Single replacements in a minibinder against a DUF19 domain-containing protein

The target sequence comes from a DUF19 domain-containing protein of an unclassified Halobacteriovorax: MKILSLLTILFTLNATAGCLEDQTNCDYEFQGCVNFAIQMPYEKDISSMLYRCQEKYLTVITYEQCMSVAEEMIFMRDKNKARAICGTQFGGAFNFDQCLAHAEAQAYTEDITRLGLECFEKQKETITLAQCSQVAALMHFIKDKNYINRYCFEKHF

The starting design is a 94-residue minibinder: MSKKEKATERINNMIREIVAEMKANQDAGQEDIDSYADRVQEILDYAEEQGTPDEQLAANLAVLLEAISELGKANGIDTPNDPKFIALDEAIAN

Here is the predicted structure of the unmutated complex.
Amino acid sequence: MKILSLLTILFTLNATAGCLEDQTNCDYEFQGCVNFAIQMPYEKDISSMLYRCQEKYLTVITYEQCMSVAEEMIFMRDKNKARAICGTQFGGAFNFDQCLAHAEAQAYTEDITRLGLECFEKQKETITLAQCSQVAALMHFIKDKNYINRYCFEKHF
Amino acid sequence: MSKKEKATERINNMIREIVAEMKANQDAGQEDIDSYADRVQEILDYAEEQGTPDEQLAANLAVLLEAISELGKANGIDTPNDPKFIALDEAIAN
């Protein structure tokens, strides 16, 4: 009776406690959610479930796990939205290199440009010449390169 | 420090010297403007000799040459049609 009662308590705790409550095996539950989502028969249901996987585990997964959801999305609009969710969640802790890496990970030139310029604006007060070169190289349009290069010249020369 | 890093530091110091002199000489004459342009050419020649020209140097020299031209313009000096400035613009663009 006591051994069965202990096993019942352990089974009850496991059955009612997800990884979000005890913060164990969240990698496993997240991957299970993603694997289930990508096997759904309709593309809109795949997208909807992937957003729910991302939303449910957002606070307990890594940036890389978050971005892997975008890789699984079928439509470019959903990829972009999933990446933006990851940027919002993790971007406050980005250093300059991580900020630029996230900007470079975008599919559209306008998103790369916008996010790269945000990285630049955040770093401006302490930006080095090497960092100036990195963000200027990320820009696709001459006007954005010129904006960065003129600011960096004034700051360093 | 590597040879390339030393060359880059020397180039940056040459740029800083020109900028400092321009800030101290807002009443620049033709001979001053010519001297600043000649020193931009010297930087390009040095960078080529050291095997160090890169996109950032070209960007920095383009901004510097623009600043020299604006100083000339403020003092009534015609730099846009000056063959020296035209040649420098071409060299920096490449």

The site is a mostly helical patch near the end of the target sequence. From binder helix 1, Ile15 and Val19 lie against target Phe153 and Phe157, while Asn12 and Arg16 also touch Phe157. From binder helix 3, Val63 and Leu64 meet target Phe153, Asn60 meets Phe157, Gln56 and Ala59 rest on Ser133 and Asn149 respectively, and Glu66 forms a salt bridge with Arg150.

All structures and binding effects described here are computed rather than measured. Each mutant carries one replacement in the reference, the best design so far, and is compared with it.

The first mutant changes binder Glu55 to Lys, reversing a charge on helix 3 that only grazes target Lys145. Predicted affinity stays about level, and the starting design remains the reference. The lysine finds no lasting partner, and the original contact was probably too marginal to matter.

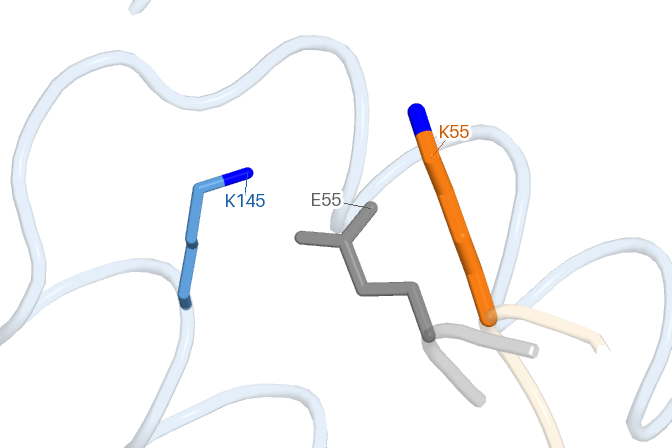
Binder Glu55 to Lys near target Lys145, with the old side chain gray, the new one orange and the target residue blue. Each close-up shows one of several predicted models, with close polar atoms joined by dashes; only those that persist from model to model count as bonds in the text.

On helix 1, binder Asn12 to Gly removes a side chain that rests on target Phe157. The modelled interface is about as good as before, so the reference stands. Glycine hardly reaches the ring, while binder Gln56 shifts from target Ser133 to Leu129, hydrogen bonding to its backbone. The asparagine may contribute little, or the shift may compensate.

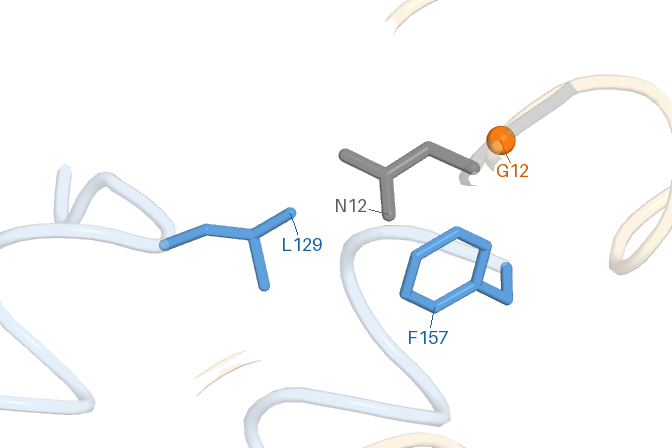
Binder Asn12 to Gly, with target Leu129 and Phe157.

Binder Asn12 to Leu puts a hydrophobic side chain beside the same target ring. Predicted affinity changes little, and Asn12 stays. Leucine keeps the contact with target Phe157, but binder Arg16 loses its hydrogen bond to the backbone of target His156, possibly offsetting any benefit.

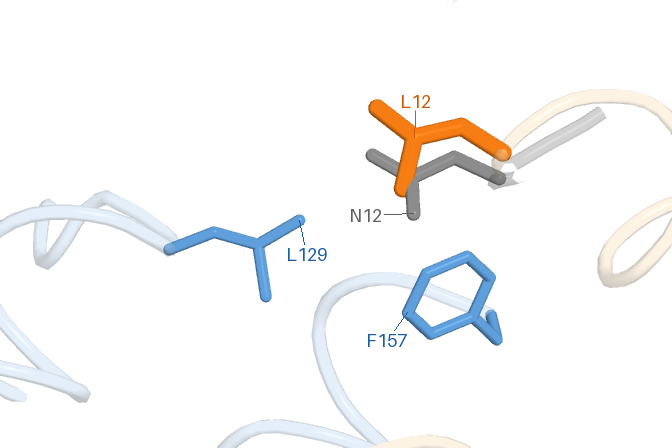
Binder Asn12 to Leu, with target Leu129 and Phe157.

Binder Met14 to Arg alters a helix 1 residue with no persistent target contact. The result is neutral and the replacement is set aside. Arginine does not engage the target either, which likely explains the indifference.

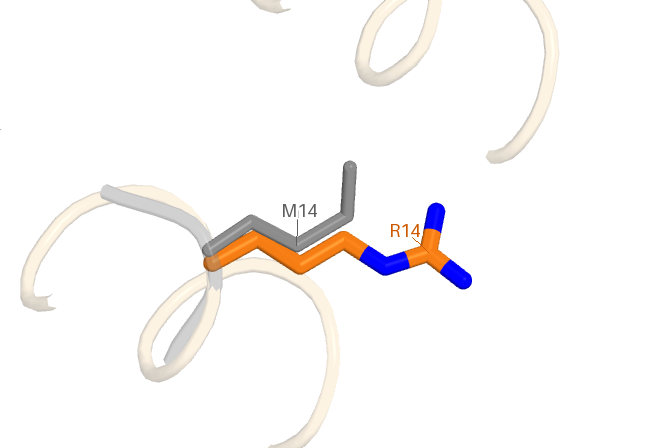
Binder Met14 to Arg, with no target residue close enough to draw.

Binder Arg16 to Leu replaces the side chain that hydrogen bonds to the backbone of target His156 and lies along Phe157. Predicted affinity falls sharply, and Arg16 is retained. The mutant cannot be placed reliably on the target, so its contacts are unknown. Leucine plausibly lacks both the reach and the hydrogen bond donors useful here.

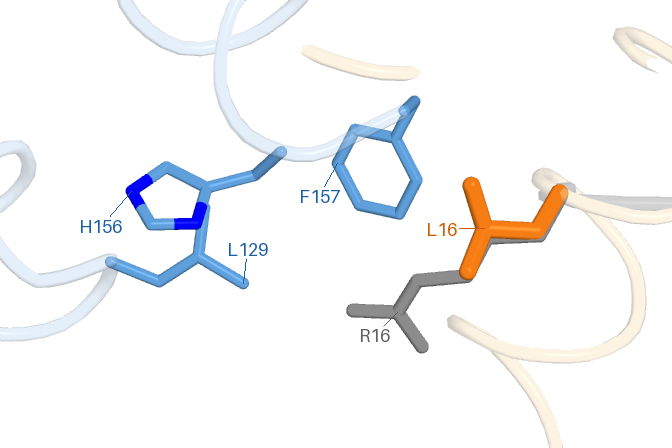
Binder Arg16 to Leu, laid onto the reference pose beside target Leu129, His156 and Phe157.

Binder Arg16 to Met offers a flexible, unbranched chain in place of the same contacts with target His156 and Phe157. The modelled interface deteriorates severely, leaving the reference unchanged. Again no dependable binding arrangement emerges. Together, these mutants suggest that hydrophobic contact cannot substitute for arginine's charged, hydrogen bonding tip.

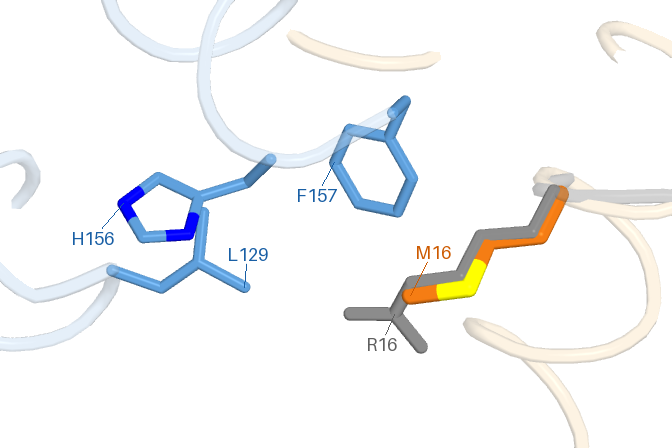
Binder Arg16 to Met, laid onto the reference pose beside target Leu129, His156 and Phe157.

On helix 3, binder Ala67 to Lys lengthens a residue that makes no regular contact with the target. Predicted affinity rises, and this mutant becomes the reference. Lysine lies against target Phe153 and forms a salt bridge with Glu154. Its hydrocarbon stem suits the ring and its amine suits the acid, so either contact could underlie the gain.

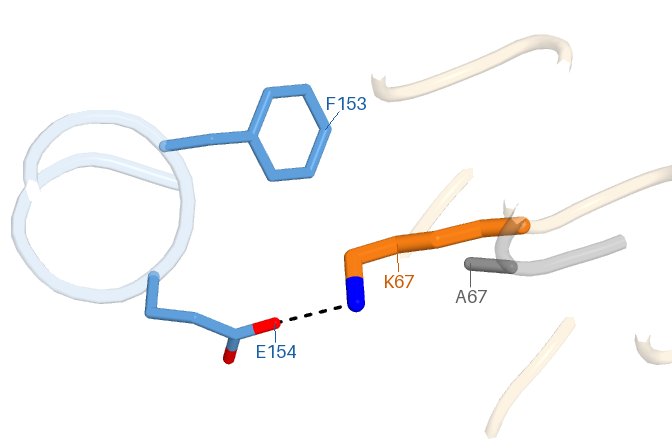
Binder Ala67 to Lys, with target Phe153 and Glu154.

Binder Glu66 to Gln neutralizes the salt bridge partner of target Arg150. The modelled interface holds steady, and Glu66 stays. Glutamine hydrogen bonds to the arginine, suggesting that a neutral polar partner suffices. Meanwhile, binder Lys67 sits near the like charge of target Arg150, and binder Gln56 moves its hydrogen bond from the backbone of target Ser133 to that of Leu129.

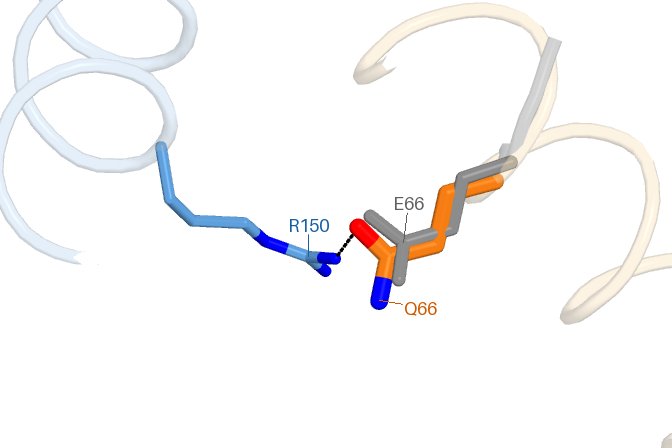
Binder Glu66 to Gln, with target Arg150.

Binder Ile15 to Val trims a helix 1 side chain touching target Phe153 and Phe157. There is no clear change in predicted affinity, so the reference is kept. Valine still reaches both rings, which makes the extra carbon look dispensable.

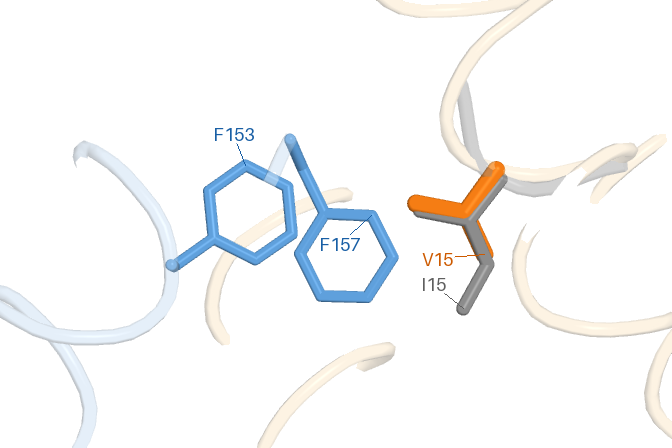
Binder Ile15 to Val, with target Phe153 and Phe157.

Binder Leu64 to Gln introduces an amide where helix 3 meets target Phe153. A large fall in predicted affinity follows, and Leu64 remains. No trustworthy placement is found for the mutant. A likely cause is the cost of burying a polar group in a hydrophobic contact, though the binder's own packing could also suffer.

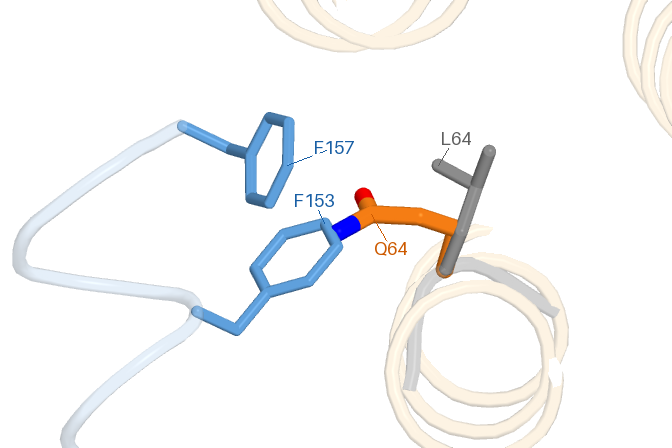
Binder Leu64 to Gln, laid onto the reference pose beside target Phe153 and Phe157.

Binder Gln56 to Glu puts a charge on a residue that currently touches target Ser133 and hydrogen bonds to its side chain and backbone. The modelled interface deteriorates, and the replacement is dropped. The binder adopts a different pose, with Glu56 in a salt bridge to target Arg77. Glutamate cannot donate hydrogen bonds as the amide does, which may disfavor the original placement.

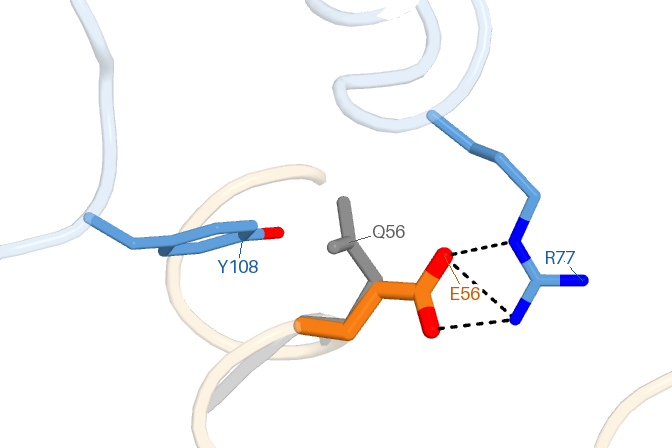
Binder Gln56 to Glu, with the reference binder laid onto the new pose near target Arg77 and Tyr108.

Binder Val63 to Ile enlarges a side chain lying against target Asn149 and Phe153. The modelled interface improves, and Ile63 joins Lys67 in the reference. Isoleucine keeps those contacts and reaches target Arg150, probably filling the space more completely. Nearby, binder Asn60 now touches target Phe153, and binder Gln56 trades its hydrogen bond with the target Ser133 backbone for one with Asn149.

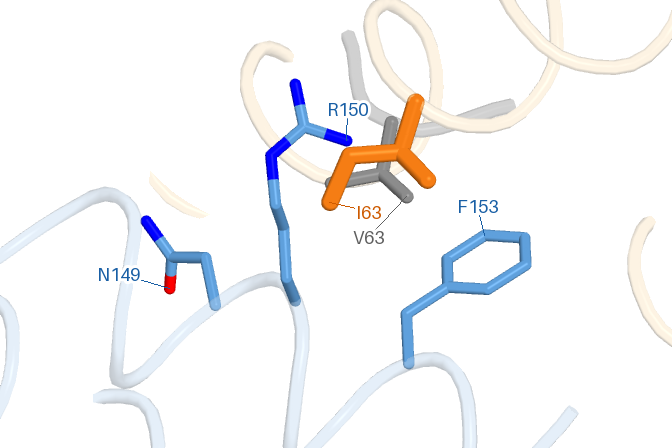
Binder Val63 to Ile, with target Asn149, Arg150 and Phe153.

On helix 4, binder Ala93 to Lys adds charge at a position with no sustained target contact. Predicted affinity is essentially unmoved, and Ala93 stays. The lysine also finds no partner, as expected away from the interface.

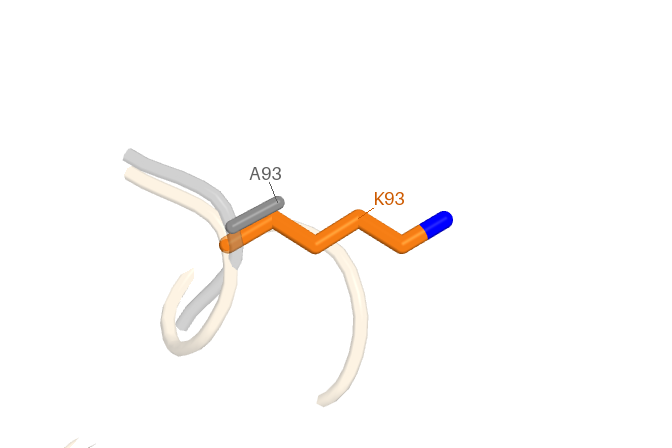
Binder Ala93 to Lys, with no target residue close enough to draw.

Binder Asn60 to Phe exchanges a small amide touching target Phe153 for an aromatic ring. Predicted affinity rises, making this mutant the reference. The ring nestles among target Leu129, Asn149, Cys152, Phe153 and Phe157, and likely buries a largely hydrophobic surface that asparagine covered poorly. Binder Gln56 also switches its hydrogen bond from target Asn149 to the Leu129 backbone.

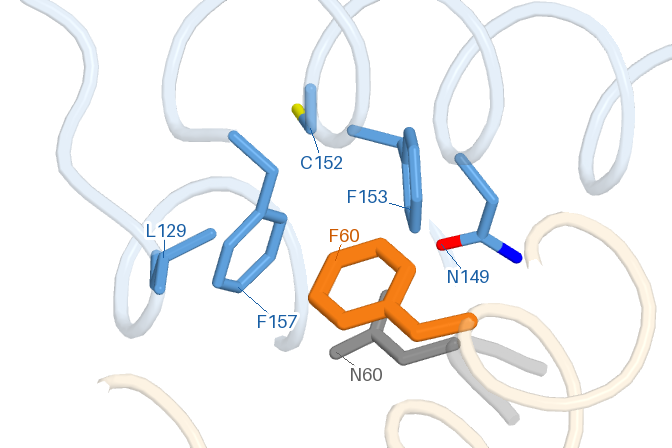
Binder Asn60 to Phe, with target Leu129, Asn149, Cys152, Phe153 and Phe157.

Binder Glu55 to Asp shortens a side chain that, in this reference, forms a salt bridge with target Lys145. The modelled interface fares about the same, and Glu55 is kept. Aspartate loses steady contact with the target, implying that the bridge adds little.

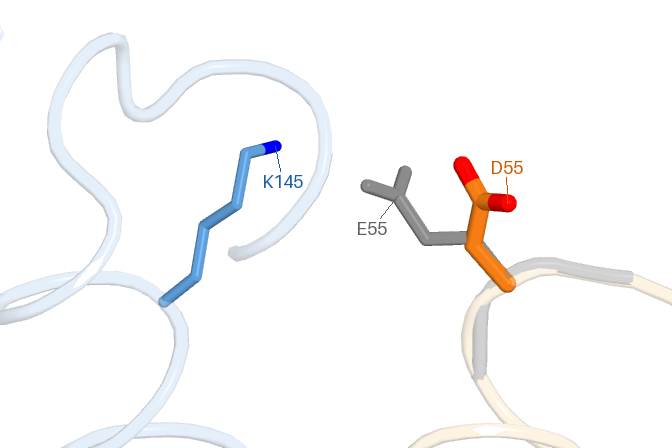
Binder Glu55 to Asp, with target Lys145.

Binder Lys67 to Ile removes the charge from a residue that touches target Phe153 and pairs with Glu154. Predicted affinity remains similar, so Lys67 stays. Isoleucine preserves only the ring contact, suggesting that covering target Phe153 can provide the advantage over alanine without a salt bridge.

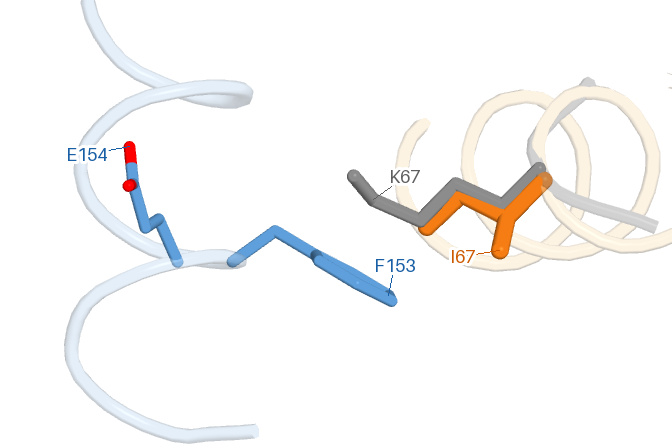
Binder Lys67 to Ile, with target Phe153 and Glu154.

The best design combines Ala67 to Lys, Val63 to Ile and Asn60 to Phe, all on helix 3. Its interface is modelled with confidence, and its predicted affinity is far above that of the starting design.

Its sequence is: MSKKEKATERINNMIREIVAEMKANQDAGQEDIDSYADRVQEILDYAEEQGTPDEQLAAFLAILLEKISELGKANGIDTPNDPKFIALDEAIAN

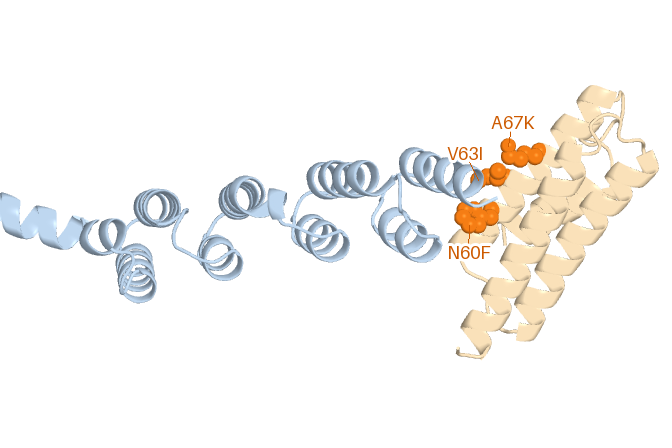
The final complex, with the target pale blue, the binder pale orange and the side chains that differ from the start as orange spheres.

Against this target, the predictions favor a binder that surrounds target Phe153 and Phe157 with nonpolar surface. On the binder, that means an aromatic ring at position 60, isoleucine over valine at 63, leucine at 64, and a side chain at 67 large enough to reach the target, whether lysine or isoleucine. Helix 1 completes the cover with isoleucine or valine at 15 and with Val19, which was not varied.

Among the binder's polar residues, the predictions favor Arg16 and Gln56, both able to donate hydrogen bonds to the target backbone. Individual salt bridges from positions 55, 66 and 67 appear dispensable, and positions 12, 14 and 93 tolerate the replacements tried. The changes they disfavor are a hydrophobic substitute for Arg16, a polar amide at 64 and a negative charge at 56.